Biochemist: The target is a protein from Alphaproteobacteria related to the DNA repair protein MmcB.

Its sequence is: MTTEGGAAGVNRLEGIARDQAARVLARGLTRHLYQLGMTAIPEVVLPNGRRADLAALGRTGEIWIIEIKSSVEDFRTDTKWRDYRAYCDRFFFASHIDVPQDIFPEDAGFILCDGFGAGIIRHIDRQPVPAPTRKALTIELARLASLRLMTLTDPDARFHDGF

The starting design, an 81-residue minibinder, is: GTEEKRKEFTEYLNDVYDYYVALLKKNADLPKAEKEKIVRNGLDIMYAGVAQALEKHNMPEDLKLFEELFKDVKKRLEAEV

Co-folded model of the target and the binder:
Amino acid sequence: MTTEGGAAGVNRLEGIARDQAARVLARGLTRHLYQLGMTAIPEVVLPNGRRADLAALGRTGEIWIIEIKSSVEDFRTDTKWRDYRAYCDRFFFASHIDVPQDIFPEDAGFILCDGFGAGIIRHIDRQPVPAPTRKALTIELARLASLRLMTLTDPDARFHDGF
Amino acid sequence: GTEEKRKEFTEYLNDVYDYYVALLKKNADLPKAEKEKIVRNGLDIMYAGVAQALEKHNMPEDLKLFEELFKDVKKRLEAEV
């Protein structure tokens, strides 16, 4: 009698709200990026005012931006995702196992995630960020990461990551 | 050594296996076809998550070991659906 369990079209992880699902996916994604030699910073405000879910930085200064989409609707409402490509060498969507993978554009990379890990399913060719942009972004990422570390070690000081 | 890597891979595979078994139980009401998609995608993540790291670090012997251990976990997880 439960054959139409997704009667309202709900295909999400049981008991996870959309915001919490994104945090769960980010955990597995961050673990995988570390294994690939990358470090990751969540919730990065870019110079154009957009907030990226995750920015990753490689040892040679390669910058990835990763947008986590936890549902079809979440993807469909992001009509300006191509704006991120000005600020990264590679852009990826990341999504979980319930979201149909073929909704994501082929001109973006794709990472499949779960609450535990992640894997790159579609690789994307590098589009190098211009050198002045790379320098500015690298400095901003370092300052943001430093501020967040200061906040973790002294939460009473109430430092703010004001981009 | 090989024994350390086997232990690391086995712990990882068992942790992910347990995660997916719990996920399937939380979603027991899903149609079988949807559970099969969960398992296929989970296996893809489980494999890619390790294989891509081993390829990045040029560790083909460790990759061969991992693939041997992965075959067993794949069978066990597929049997849960």

Where does it sit on the target?

Structural biologist: Binder helix 1 gathers around the target's loop residue F116. Helix 2 runs past the target's I97, across strand residues L112 and A118 to I120, and on to a helix bearing H32, Q35 and L36. All structures and outcomes here come from a structure prediction model, without experimental confirmation.

Biochemist: What does the first trial, V16A, do?

Structural biologist: Predicted affinity rises sharply, and this becomes the working design. Both valine and alanine touch the target's F116 from helix 1, but the binder shifts. Its Y20 trades the target's I97 for F116, its K37 reaches I97, and its N41 loses a hydrogen bond to the target's Q101. The smaller side chain may let the helix settle better around F116.

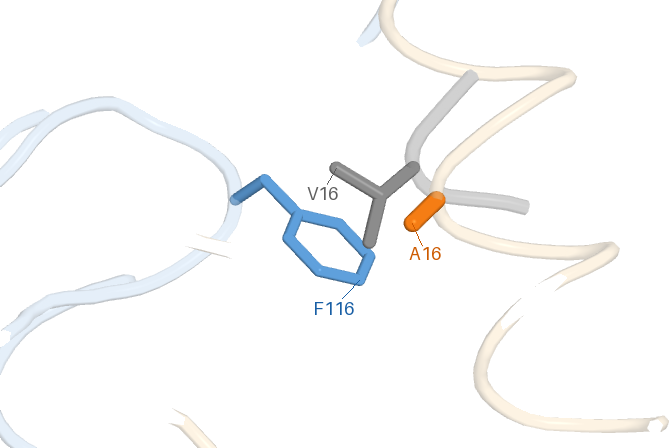
V16A beside the target's F116, with the old side chain gray, the new one orange and target residues blue. Dashes in these pictures mark polar contacts in a single prediction; the text goes by what most predictions agree on, which may be fewer bonds.

Biochemist: What about Y19E, a turn along that helix?

Structural biologist: It is a large predicted loss, so Y19 stays. The tyrosine lies against the target's G115 and F116, whereas with glutamate the model cannot place the binder reliably. A charged carboxylate is probably a poor substitute for a ring on that surface.

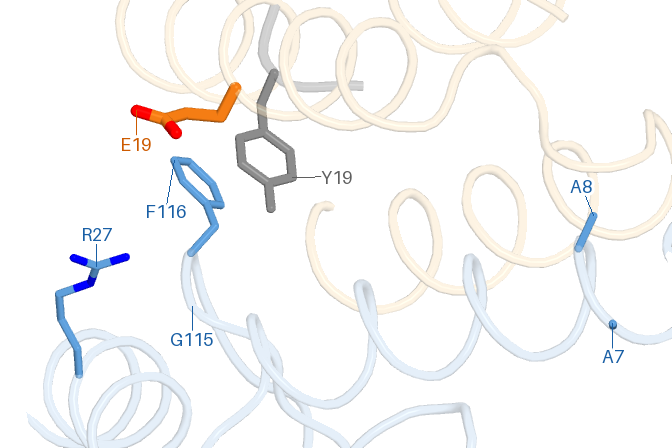
Y19E with the target's A7, A8, R27, G115 and F116.

Biochemist: And D15H+Y19I+G49M together?

Structural biologist: That variant is far less likely to bind, by the model, and is set aside. Beforehand, binder D15 grazes the target's F116, Y19 covers G115 and F116, and G49 sits near H32, Q35 and A118. No dependable arrangement emerges afterward. Losing the ring or crowding helix 2 could matter, but the effects cannot be separated.

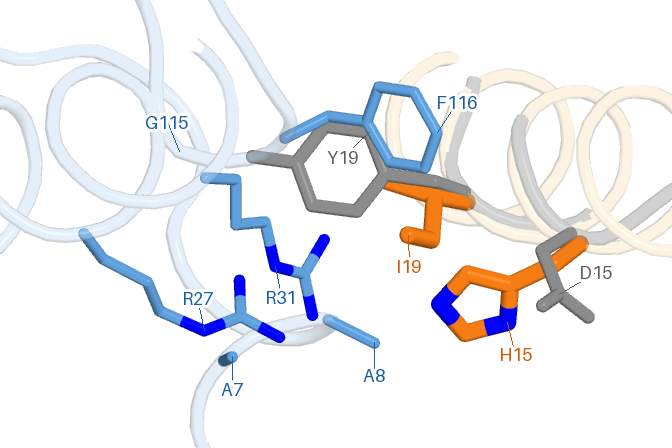
Y19I and D15H overlaid on the earlier design's pose, near target residues including R27, R31, G115 and F116.

Biochemist: How does F9L+A16V+G49K fare?

Structural biologist: It is a much poorer predicted binder, leaving the working design unchanged. Binder F9 has no consistent target contact, A16 meets the target's F116, and G49 lies close to the target surface. The new placement is too uncertain to read. Restoring valine undoes a favorable replacement, and lysine may not fit at 49, though neither is isolated here.

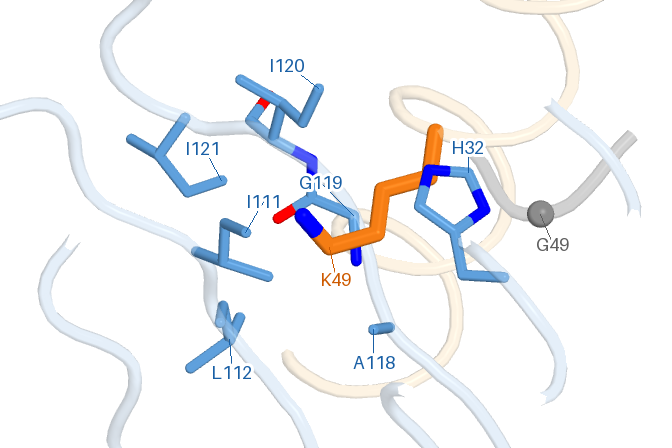
G49K overlaid on the earlier design's pose, near target residues including H32, L112 and A118 to I121.

Biochemist: What happens with A53P, in helix 2?

Structural biologist: The predicted effect is positive, and proline joins the working design. Alanine contacts only the target's Q35, while proline nestles against H32, Q35 and L36. Elsewhere, binder E34 gains a salt bridge with the target's R12. Proline often strains a helix, but its broader contact may outweigh that cost here.

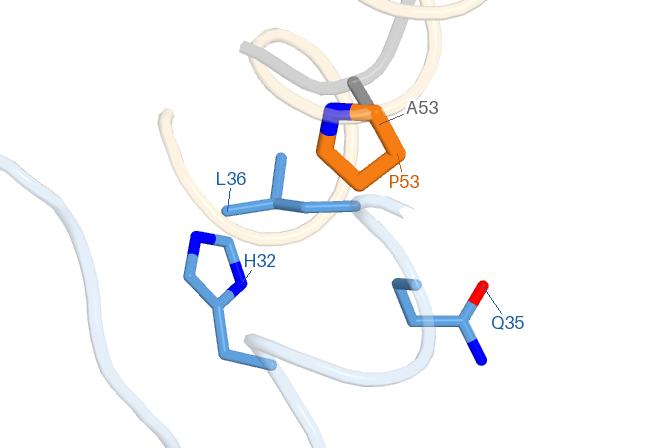
A53P with the target's H32, Q35 and L36.

Biochemist: With proline in place, what does A16V do alone?

Structural biologist: Predicted affinity falls, so alanine is kept. Valine still touches the target's F116, but binder Y12 loses that ring, and binder Y19 loses its packing and backbone hydrogen bond with the target's G115. Although binder N41 regains its bond to Q101, the bulkier valine seems to hold its neighbors off the loop.

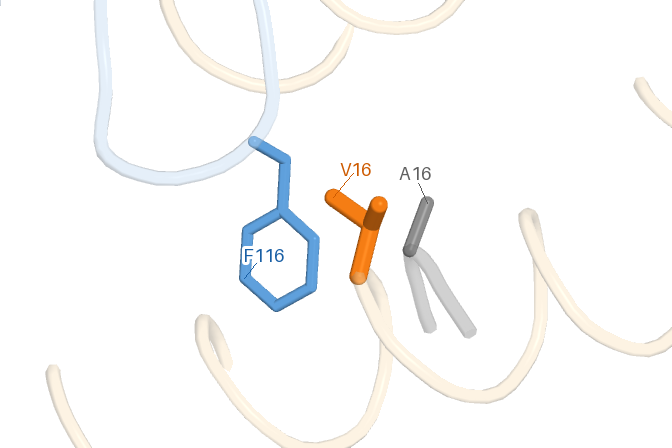
A16V beside the target's F116.

Biochemist: Does E34D make a difference?

Structural biologist: Predicted affinity is about level, and the working design keeps E34. The shorter aspartate only brushes the target's R12, where glutamate makes a salt bridge. That suggests the bridge contributes little.

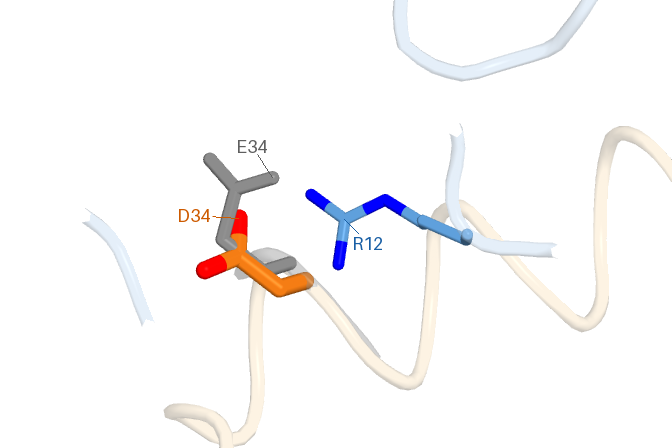
E34D beside the target's R12.

Biochemist: What about Y19I by itself?

Structural biologist: That is a predicted loss, and it is not kept. Tyrosine contacts the target's E14, G115 and F116, hydrogen bonding to E14 and the G115 backbone. Isoleucine retains only F116, while binder A16 and Y20 lose touch with that ring. Hydrophobicity alone apparently cannot replace tyrosine's reach and hydroxyl.

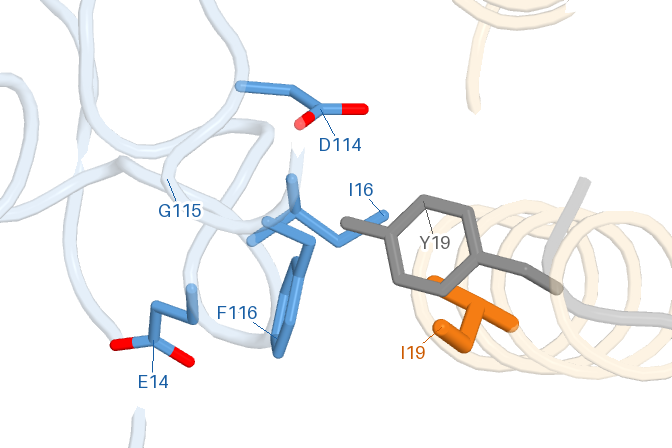
Y19I with the target's E14, I16, D114, G115 and F116.

Biochemist: How does the trial of L23M+K26R+A48L turn out?

Structural biologist: It gives a better predicted binder, and all three are carried forward. At 23, leucine touches the target's R12, whereas methionine lies against L13. At 26, lysine has no stable partner, but arginine hydrogen bonds to the target's L13 backbone and meets G15. At 48, leucine rests on the target's G119, as alanine does. Binder E34 loses its salt bridge. A better grip on the target around L13 or fuller coverage of the strand could explain the result, but no single replacement can take the credit.

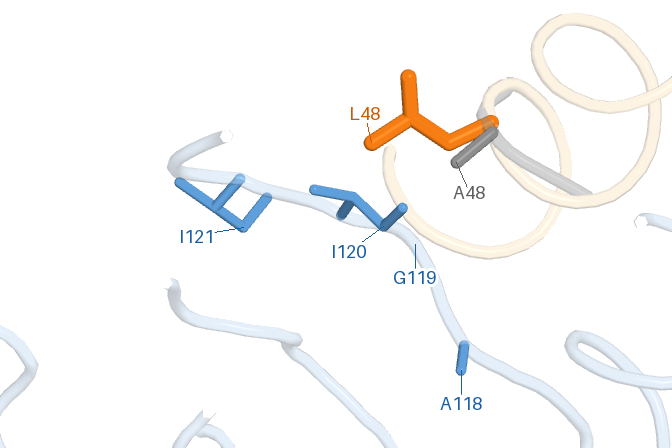
A48L with the target's A118, G119, I120 and I121.

Biochemist: What does Y12K do?

Structural biologist: By the model, the variant is less likely to bind, so Y12 remains. Tyrosine leans on the target's F116, while lysine only skims F116 and Q35. Binder D15 picks up contact with F116, but binder K56 loses its packing against the target's L36. An aromatic neighbor probably suits F116 better than a flexible, charged one.

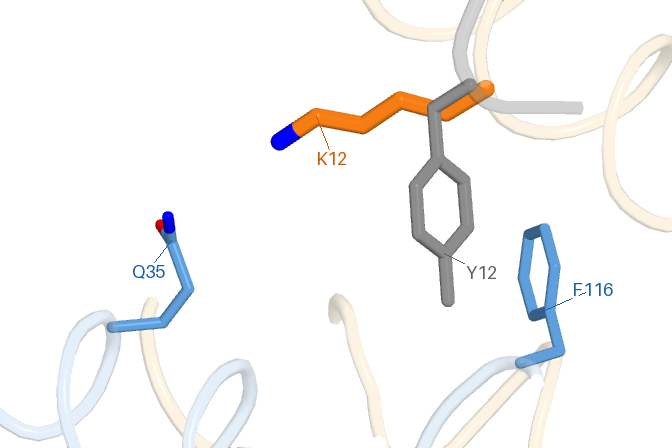
Y12K with the target's Q35 and F116.

Biochemist: And Q52S, over on helix 2?

Structural biologist: Its predicted effect is negative, and glutamine stays. Q52 hydrogen bonds to the target's H32 and I120 backbone, and also nestles against I120. Serine manages only a glancing contact with the target's H123. The binder shifts, loosening contacts at its Y19, P53 and K56. Serine is polar too, but seems too short to bridge the target's helix and strand.

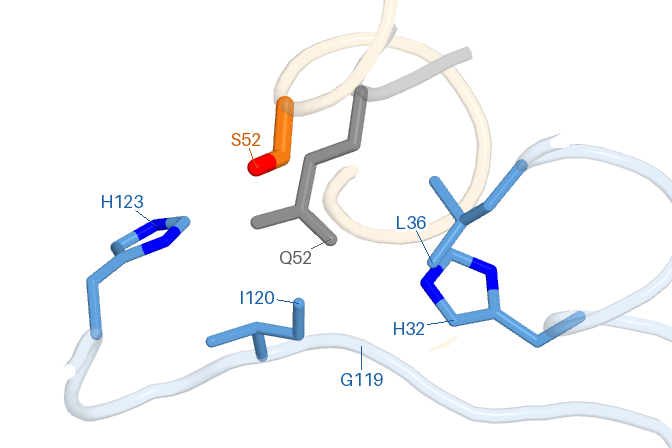
Q52S with the target's H32, L36, G119, I120 and H123.

Biochemist: How does Y19I behave now that M23, R26 and L48 are present?

Structural biologist: Predicted affinity falls steeply, and tyrosine is retained. Isoleucine again touches the target's F116 but gives up the hydrogen bonds to E14 and the G115 backbone. This time the binder moves, bringing its I45 against F116. The newer contacts do not appear to make tyrosine dispensable.

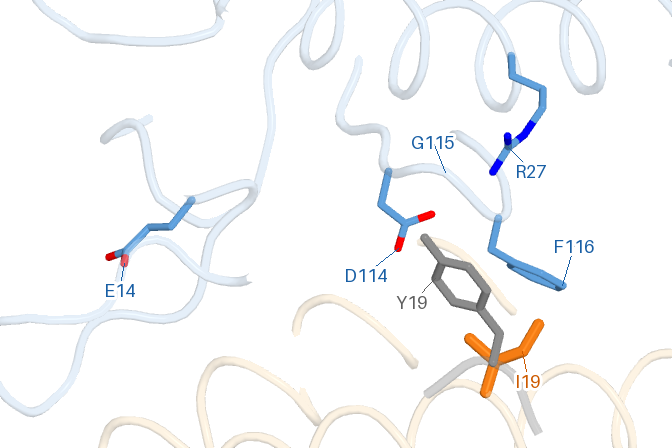
Y19I with the target's E14, R27, D114, G115 and F116.

Biochemist: What comes of I38F?

Structural biologist: A poorer predicted binder, so the working design keeps I38. Isoleucine sits against the target's L13, whereas phenylalanine meets R12 instead. Giving up an aliphatic pairing with leucine may cost more than the ring gains beside arginine.

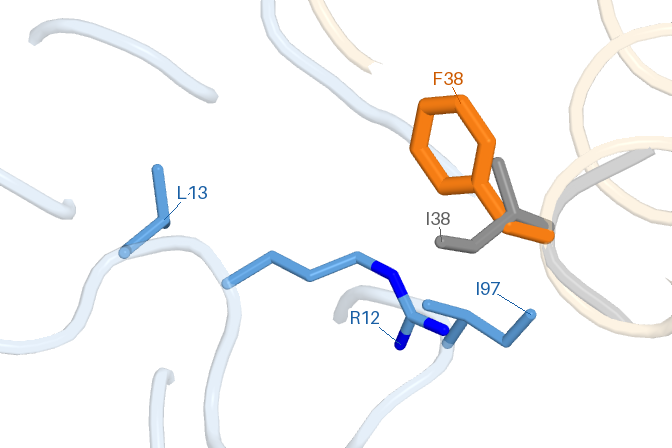
I38F with the target's R12, L13 and I97.

Biochemist: And the replacement H57Y?

Structural biologist: Predicted binding is essentially unchanged, and H57 stays. Histidine hydrogen bonds to the target's Q35 backbone. Tyrosine instead bonds to the target's L36 backbone and R59 and lies against L36, while binder N27 gains a bond to the target's R12. The contacts alone do not explain why these additions bring no advantage.

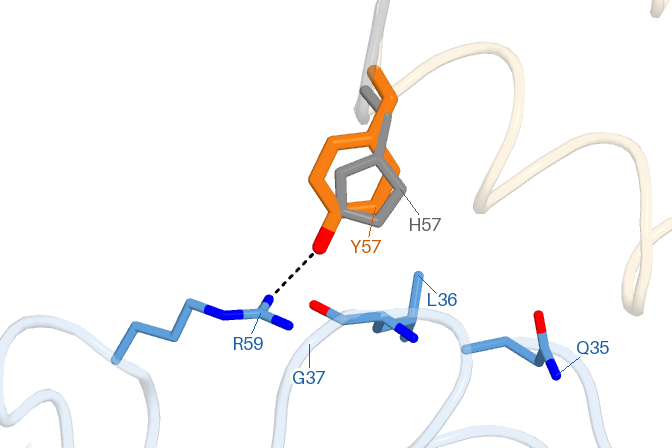
H57Y with the target's Q35, L36, G37 and R59.

Biochemist: What about G49T+P53L+K56I?

Structural biologist: The predicted loss is large, and none is adopted. Threonine adds a hydrogen bond to the target's A118 backbone. However, leucine keeps only Q35 of proline's target partners, and isoleucine gives up lysine's packing and backbone hydrogen bond at the target's L36. Binder H57 also loses its bond to Q35. A looser hold on that target helix is a plausible cause, though the three replacements cannot be judged separately.

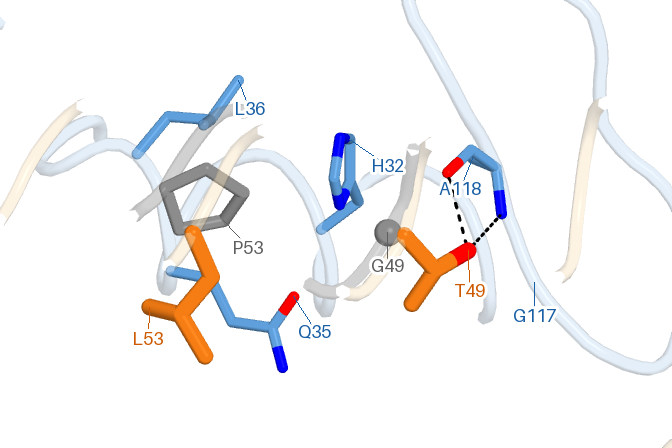
P53L and G49T with the target's H32, Q35, L36, G117 and A118.

Biochemist: Which design comes out best overall?

Structural biologist: The one carrying V16A+L23M+K26R+A48L+A53P. It is a far better predicted binder than the start, and the model is confident about its interface.

Its sequence is: GTEEKRKEFTEYLNDAYDYYVAMLKRNADLPKAEKEKIVRNGLDIMYLGVAQPLEKHNMPEDLKLFEELFKDVKKRLEAEV

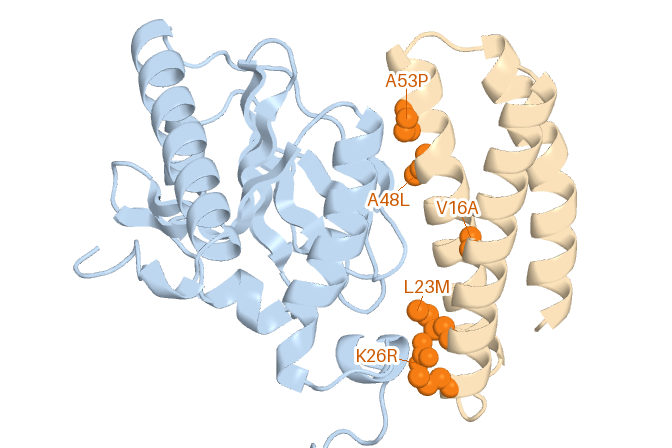
The whole final complex, with the target pale blue, the binder pale orange and side chains that differ from the start as orange spheres.

Biochemist: So what does this target want from a binder?

Structural biologist: The predictions favor surrounding the target's F116 with the binder's aromatic Y12, Y19 and Y20, plus a small alanine at 16. Y19 combines ring packing with hydrogen bonds to the target's E14 and G115, and every variant lacking it fares worse. Nearby, binder M23, R26 and I38 engage the target's L13 through aliphatic contact and a backbone hydrogen bond, although M23 and R26 are supported only as a group with L48.

Along helix 2, the favored design lays hydrophobic I45 and L48 over the target's strands, with I45 never varied. The long polar Q52 links the target's H32 and I120, while binder P53, K56 and H57 hold the target helix around Q35 and L36.

The predictions argue against valine at binder position 16, lysine at 12, phenylalanine at 38 and serine at 52. Glycine is the cautious choice at 49, since larger residues appear there only in unfavorable combinations. Positions 34 and 57 tolerate the replacements tried, so a salt bridge or an extra hydrogen bond is not, by itself, a reason to expect tighter binding.